# Fitting a minibinder to a bacterial YkgJ family protein

How do you cover a greasy patch without stranding the polar groups around it? This site on a bacterial YkgJ family cysteine cluster protein mixes phenylalanines, leucine and prolines with exposed backbone, which gives up hydrogen bonds to water when buried.

Target: MIQMAEALRFECQPGCTECCRQKGWVYLTEEDLKRAAQFLGITAAAFERKYVYRTTNKMRLRVPAASTCHFLFEGGCSIHPAKPTQCRIFPFWPELVDSRREWAKTARYCPGMGKGPLIQIANARLQAEEMRKSYPEMYR

Starting binder: NFFKSDEQLRRGLGAILWRAGLQLSLEQFLRIHEGVKARLARRPARSKREAERNLIEAFREVFRALGYSEEQFRRVARAVRRFFRAQ

Backbone model:
Amino acid sequence: MIQMAEALRFECQPGCTECCRQKGWVYLTEEDLKRAAQFLGITAAAFERKYVYRTTNKMRLRVPAASTCHFLFEGGCSIHPAKPTQCRIFPFWPELVDSRREWAKTARYCPGMGKGPLIQIANARLQAEEMRKSYPEMYR
Amino acid sequence: NFFKSDEQLRRGLGAILWRAGLQLSLEQFLRIHEGVKARLARRPARSKREAERNLIEAFREVFRALGYSEEQFRRVARAVRRFFRAQ
């Protein structure tokens, strides 16, 4: 009865760092900043000074000279329990969920795509809507 | 001590726990961190090897106290050893 063509498979693989190794910016919400600071046991101001580049309308993680992310460790993301919303929702971003082509391209580097339980497309779209709401300037 | 700050300790614990396959909430992480930190404070390390042993023992005690399984502890112990080899 359920149309299997309207479902996706995904399960993040323990210890995986592949999405952390991709070029690009990790944008932050104010709640992401607060949660990451709480994880690290420092103030939100200290976290911002050390790890954040803020412009008028957006903020993002700074990128270190020798890596794609300050929190990328050999065995995984060092702040995994407090991942920014962008990283937590991945791969269920609107542009990936709504395009089989973009999903397939992303699956080339993300070993969790195509694995694990079937996730109904309606549920994947609920996550994509959370992404839109979290970054309204990026999803006009 | 091997970890120069609480922030460095938290980052190390985060990587170790994720490598061990434990997907934790922030609250679960913070409870583990509190227990591990308290135990490490009682056992100053004078070498990298001693720091590794102290951390494994701290995890053993904390996991027993919080009700994690022996299998989960064994995965964490392996992840600790791997973490220190990469240092």

The 87-residue minibinder meets the site mainly through its first helix, with help from its second and fourth. All structures and binding effects here are predictions rather than measurements, and they may be mistaken. Every swap is in the binder, and each mutant is compared with its parent, the best design so far.

## 1. Glu7Val + Arg10Leu + Leu24Gln

Binder Glu7 forms a salt bridge with target Lys50 and a hydrogen bond to Tyr51. Binder Arg10 hydrogen-bonds to the backbone of target Gln38 and Phe39, while Leu24 grazes target Pro81.

Predicted binding is much weaker, with no reliable pose. Removing polar partners may contribute, though the swaps cannot be judged separately.

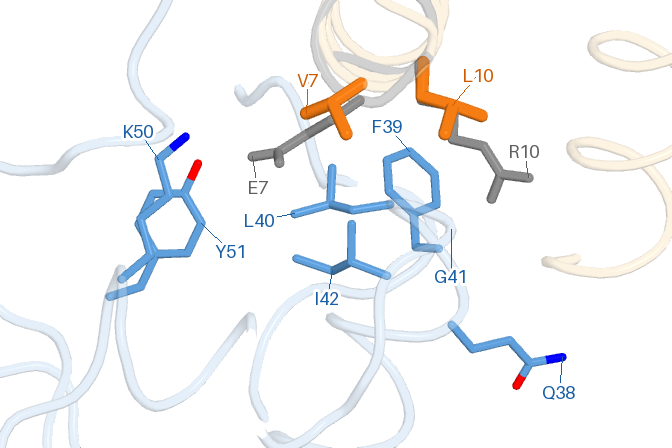
Arg10Leu and Glu7Val near target Phe39, Lys50 and Tyr51, with old side chains gray, new ones orange and target residues blue. In every panel, a dashed line is a polar contact in that particular model; some don't hold up in repeat predictions, and the text doesn't count them.

## 2. Arg10Ile + Gly14Met + Leu30His

Besides bonding to backbone, Arg10 lies against target Leu40 and Gly41. Binder Gly14 skims target Phe39, Cys77 and Ser78, and Leu30 brushes target Gln38.

The combination is computed to be highly unfavorable, and its placement is uncertain. Methionine may need room that glycine does not.

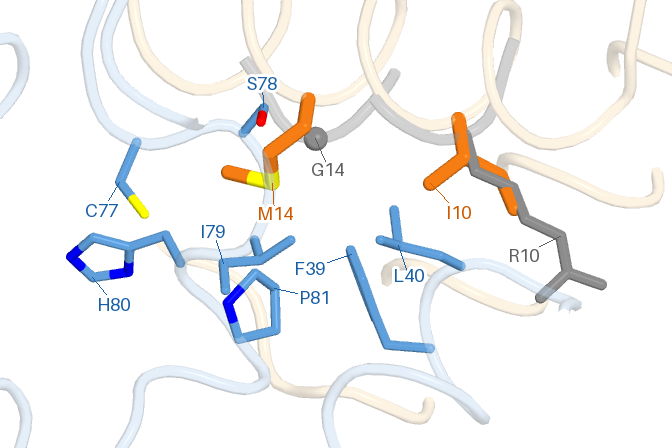
Arg10Ile and Gly14Met near target Phe39, Leu40, Cys77 and Ser78.

## 3. Arg10Leu + Phe29Leu + Leu30Gln

The backbone-binding Arg10 changes alongside two residues of helix 2: Phe29, which rests on target Phe39 and Pro81, and Leu30, beside target Gln38.

Predicted binding drops sharply, and no convincing complex emerges. Lost hydrogen bonds and reduced hydrophobic bulk could both matter.

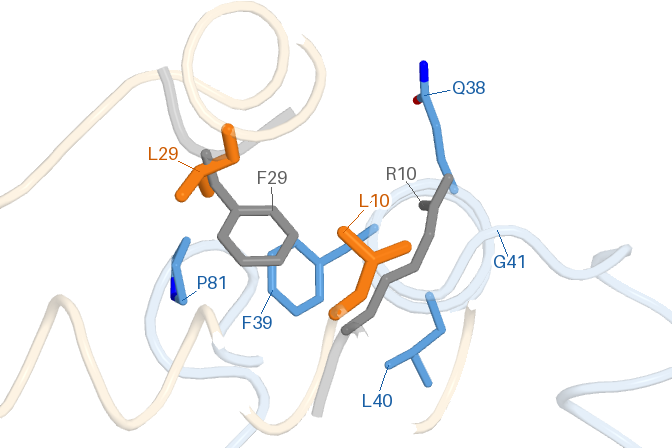
Arg10Leu and Phe29Leu with target Gln38, Phe39 and Pro81.

## 4. Arg10Val + Arg19Lys + Leu26Ser

In the parent, Arg10 and Leu26 both meet target Gln38 and Phe39, while Arg19 leans on target Gly75.

The modelled interface deteriorates. Val10 touches target Phe39 and Leu40 without hydrogen bonding, Lys19 still reaches target Gly75, and Ser26 only skims target Pro81. A looser hold on the end of the target helix is a plausible cause.

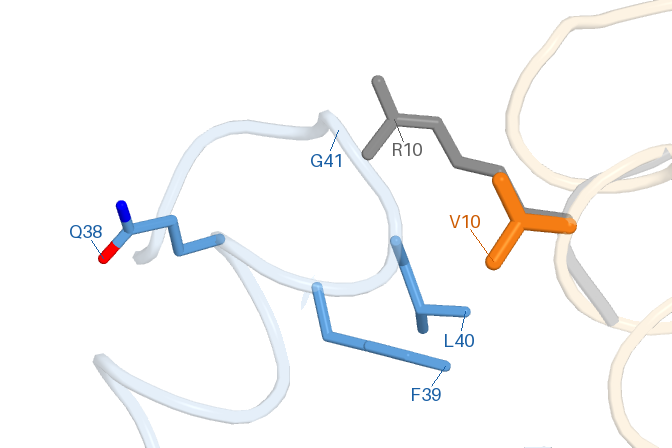
Arg10Val beside target Gln38 through Gly41.

## 5. Phe73Ala

The binder's own Phe73, in helix 4, makes no lasting contact with the target.

Predicted binding is far weaker, and the pose becomes uncertain. Contacts do not explain this; perhaps the ring supports the binder's fold.

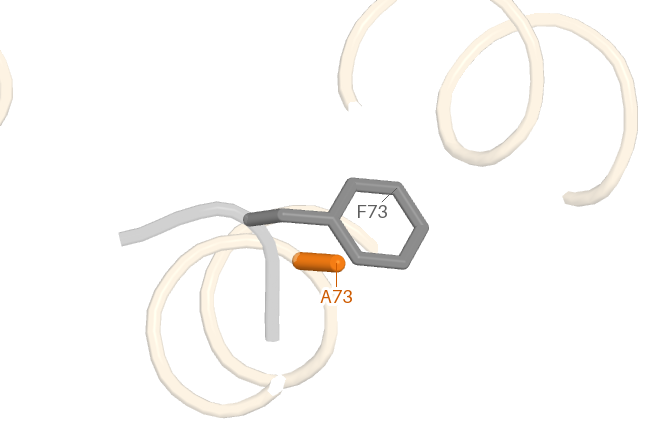
Binder Phe73Ala, with no target residue close enough to draw.

## 6. Glu7Met + Arg10Leu + Gly12Val

Glu7 pairs with target Lys50, Arg10 bonds to target backbone, and binder Gly12 just reaches target Phe73.

This set is computed to be very unfavorable, leaving no dependable pose. Extra hydrophobic surface apparently fails to replace the polar links, and valine might also crowd its neighbors.

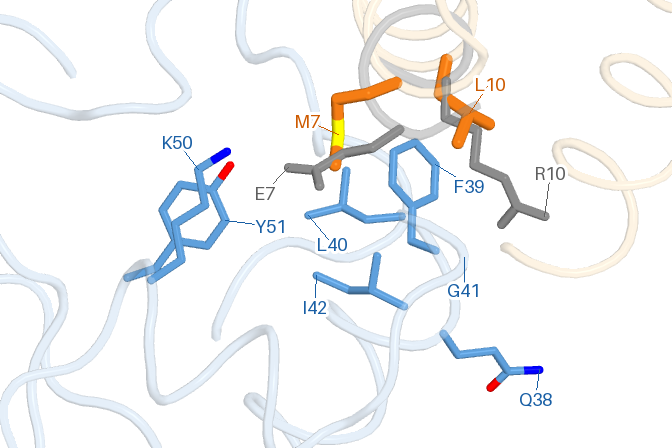
Arg10Leu and Glu7Met near target Leu40, Lys50 and Tyr51.

## 7. Leu30Val

Leu30 makes only glancing contact with target Gln38.

The modelled interface deteriorates severely, and Val30 has no consistent target partner. So small a lost contact hardly explains this. Valine branches close to the backbone and may destabilize helix 2.

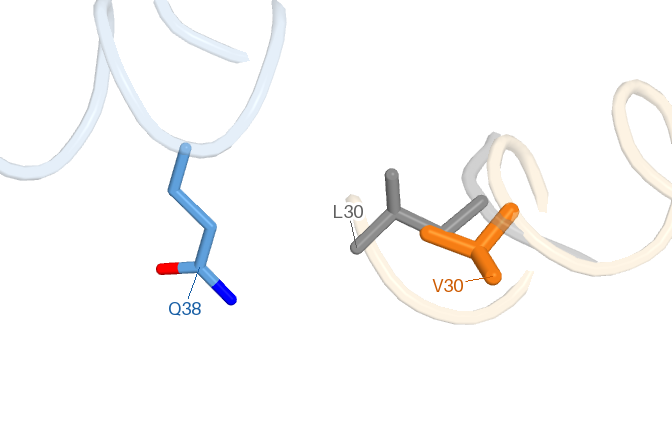
Leu30Val beside target Gln38.

## 8. Arg10His

Here Arg10, which bonds to the backbone of target Gln38 and Phe39, changes alone.

Predicted binding is weaker. Histidine keeps the Phe39 bond but loses the one to Gln38. Elsewhere, Leu26 gains target Arg35, while Trp18 leaves target Gly76 and Phe83 leaves target Phe73. Accommodating the ring may shift the binder.

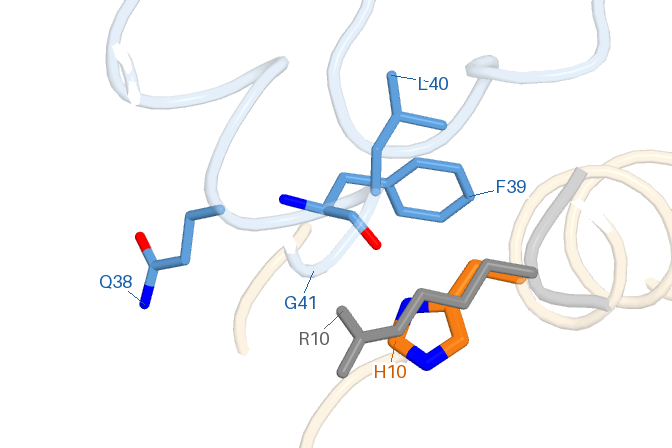
Arg10His beside target Gln38 through Gly41.

## 9. Arg10Tyr

Tyrosine replaces the flexible arginine lying along target Gln38 through Gly41.

The swap is computed to be strongly unfavorable, with no trustworthy placement. A large, rigid ring probably fits poorly against this helix end.

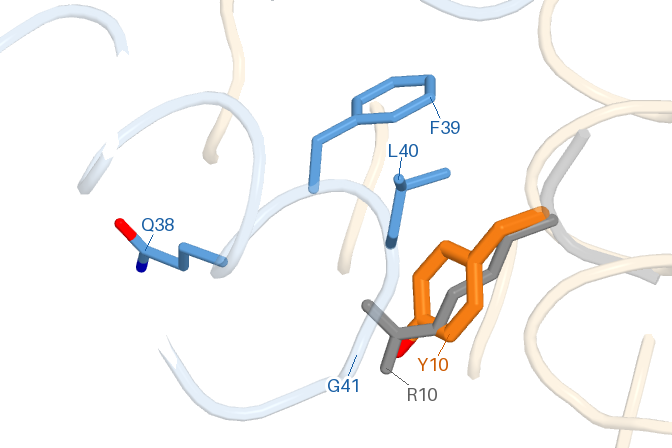
Arg10Tyr with target Gln38, Phe39, Leu40 and Gly41.

## 10. Asp6Glu + Ile16Met + Arg19Ser

These swaps all lie in helix 1. Asp6 and Ile16 have no regular target partners, and Arg19 rests on target Gly75.

Predicted binding is much stronger, and this mutant becomes the parent. Glu6 brushes target Leu40, Met16 makes no lasting contact, and Ser19 stays against target Gly75. These contacts leave the gain unexplained. The helix may sit more comfortably, but no single swap can be credited.

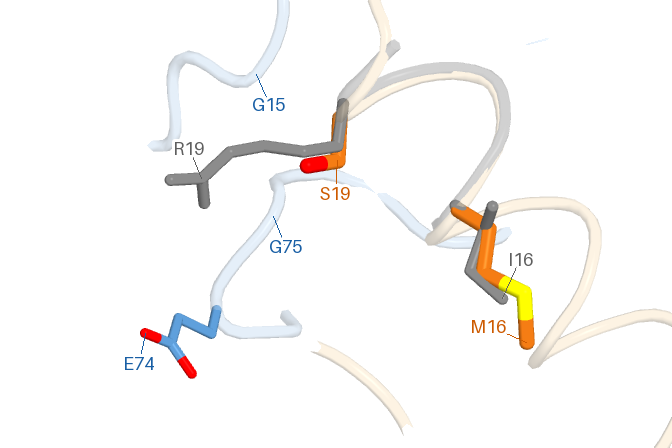
Arg19Ser and Ile16Met near target Gly15, Glu74 and Gly75.

## 11. Arg10Tyr + Trp18Gln + Leu26Gln

Trp18 spreads across target Cys12 through Gly15, Gly76 and His80, and its backbone hydrogen-bonds to that of Gly15. Binder Arg10 and Leu26 hold target Gln38 and Phe39.

Predicted binding falls steeply, and the pose is unresolved. Losing tryptophan's broad face could hurt, but Arg10Tyr alone is already damaging in the starting design.

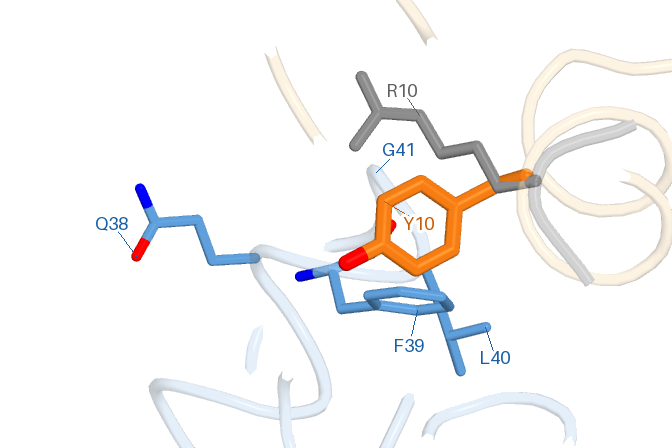
Arg10Tyr near target Gln38 through Gly41, with the mutant laid onto the parent's pose.

## 12. Arg10Ser

Arg10 still bonds to the backbone of target Gln38 and Phe39 in this parent.

Predicted binding is essentially unchanged, so the parent stays. Serine hydrogen-bonds to the Phe39 backbone and touches target Leu40, although helix 1 sheds some contacts elsewhere. Arginine's charge and length seem dispensable here when a small hydrogen-bond donor takes over.

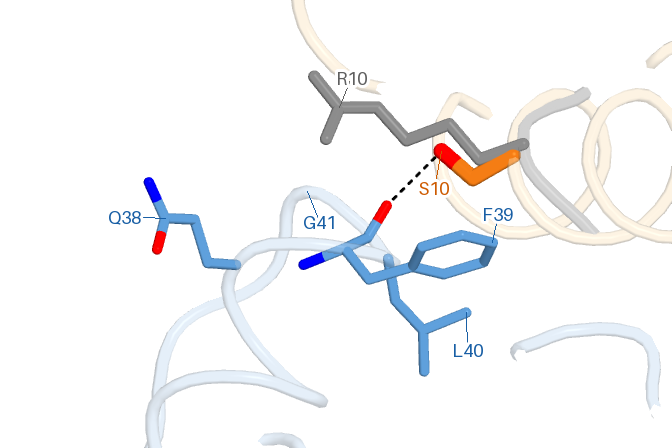
Arg10Ser beside target Gln38 through Gly41.

## 13. Arg10Phe + Arg11Ser + Leu24Trp

Next to the backbone-binding Arg10, Arg11 lies across target Leu40, Phe71 and Phe73, hydrogen-bonding to Tyr51 and the His70 backbone. Binder Leu24 grazes target Pro81.

The trio is computed to be highly unfavorable and yields no clear docking. A ring at position 10 and lost packing at 11 are both suspects.

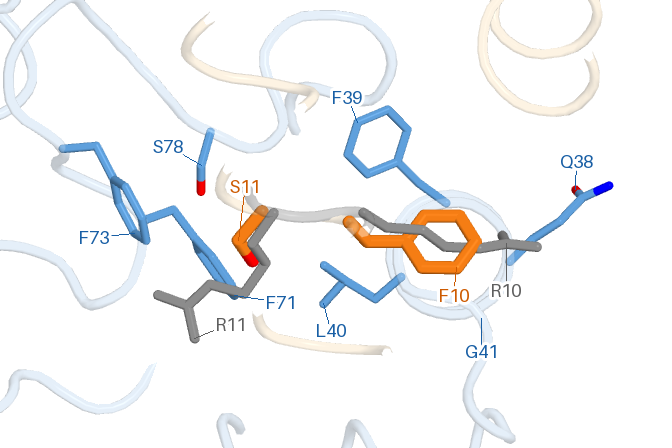
Arg10Phe and Arg11Ser near target Phe39, Leu40, Phe71 and Phe73.

## 14. Ser25Pro + Leu30Tyr + Ala86Arg

Leu30 sits against target Gln38 in this parent. Ser25, in a loop, and Ala86, in helix 4, lightly touch target Pro81 and Glu74, respectively.

The modelled interface deteriorates greatly, despite a new salt bridge from Arg86 to Glu74. Pro25 loses contact, Tyr30 meets target Phe39, and Leu26 trades target Gln38 for Pro81 and Ala82. This suggests that helix 2 is displaced.

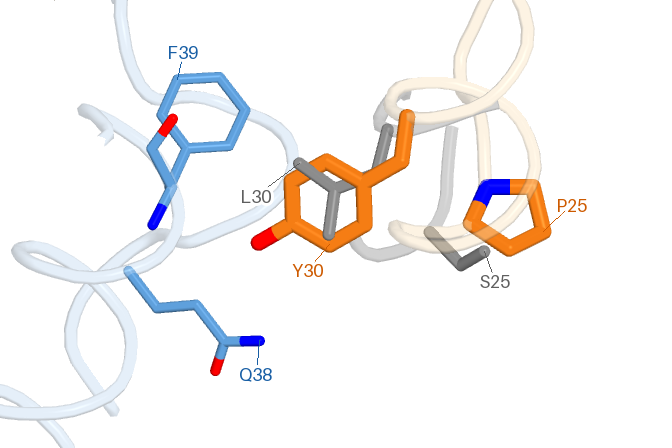
Leu30Tyr and Ser25Pro with target Gln38 and Phe39.

## 15. Phe29Tyr

This swap adds a hydroxyl to the ring resting on target Phe39 and Pro81.

Predicted binding is much weaker. Tyrosine keeps both partners, but Leu26 loses target Gln38. The hydroxyl may be hard to accommodate in a snug, nonpolar space.

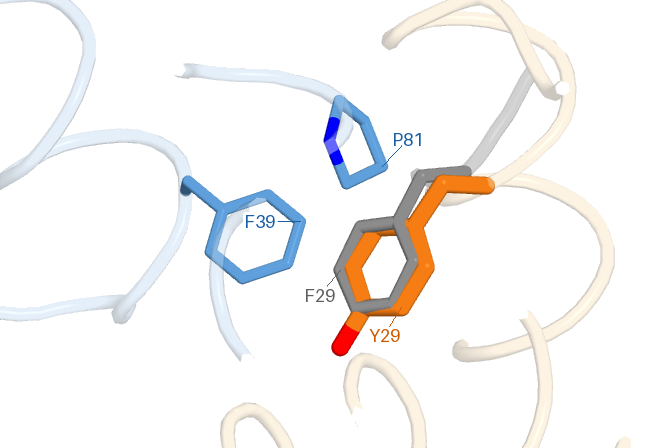
Phe29Tyr against target Phe39 and Pro81.

## 16. Arg11Met

Arg11 runs along target Leu40, Phe71 and Phe73, with hydrogen bonds to Tyr51 and the His70 backbone.

The modelled interface improves, making this mutant the parent. Methionine gives up those bonds, keeps the packing and adds target Ser78, while Arg10 gains packing against target Phe39. A flexible, uncharged chain probably covers this greasy patch without the cost of burying a charge.

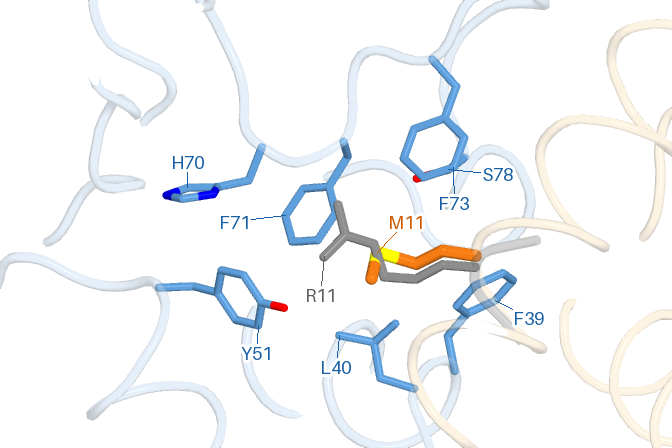
Arg11Met among target Leu40, Tyr51, Phe71, Phe73 and Ser78.

## 17. Phe29Leu

Leucine replaces the aromatic side chain that meets target Phe39 and Pro81.

The swap is computed to be very unfavorable. Leucine reaches both residues, but Arg10 loses its packing against target Phe39, and Leu30 loses target Gln38. Together with the tyrosine result, this suggests that phenylalanine's exact shape helps position its neighbors.

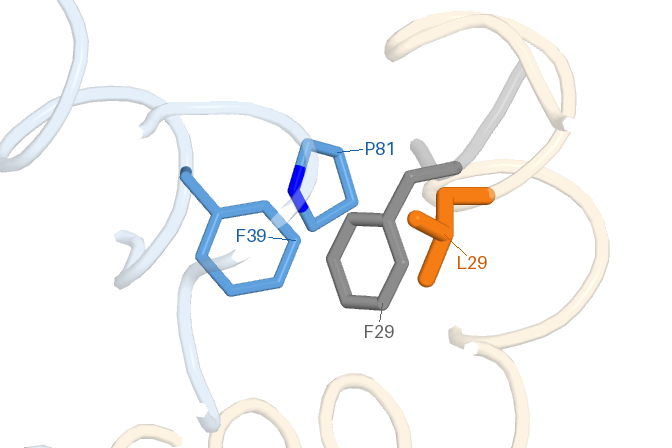
Phe29Leu against target Phe39 and Pro81.

## 18. Gln23Asp

Gln23 lies in a binder loop, without a steady target partner.

Predicted binding stays about level, and the parent is retained. Aspartate only brushes target His80, probably too lightly to matter.

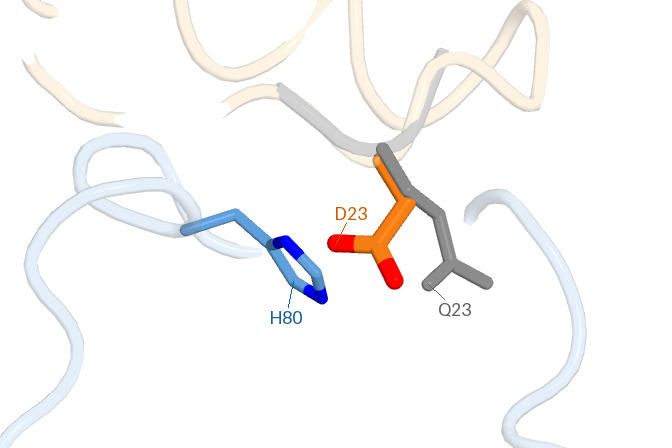
Gln23Asp near target His80.

## What this target wants

The best design is mutant 16, carrying Asp6Glu + Arg11Met + Ile16Met + Arg19Ser. Its interface is modelled with confidence, and its predicted binding is much stronger than the starting design's.

Final binder: NFFKSEEQLRMGLGAMLWSAGLQLSLEQFLRIHEGVKARLARRPARSKREAERNLIEAFREVFRALGYSEEQFRRVARAVRRFFRAQ

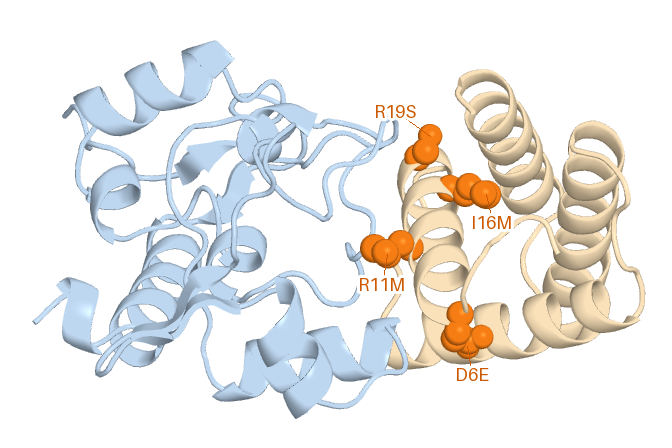
The final complex, with the target pale blue, the binder pale orange and side chains that differ from the start as orange spheres.

The predictions favor a flexible, nonpolar methionine at binder position 11, covering target Leu40, Phe71 and Phe73. At position 10 they favor arginine or serine, donors that can reach the target backbone without a ring. Helix 2 does best with Phe29 against target Phe39 and Pro81, and Leu30 beside target Gln38.

The best model also keeps acidic Glu7 by target Lys50 and Tyr51, broad Trp18 across the target loops, and nonpolar Leu26 on target Phe39, though none is tested alone. Binder Ala15 and Phe83, never varied, add packing on target Phe73.

The predictions argue against rings at position 10 and, less directly, purely nonpolar chains there. They also disfavor tyrosine or leucine at 29, valine at 30, and trimming the binder's own Phe73 to alanine, even though it lies outside the interface.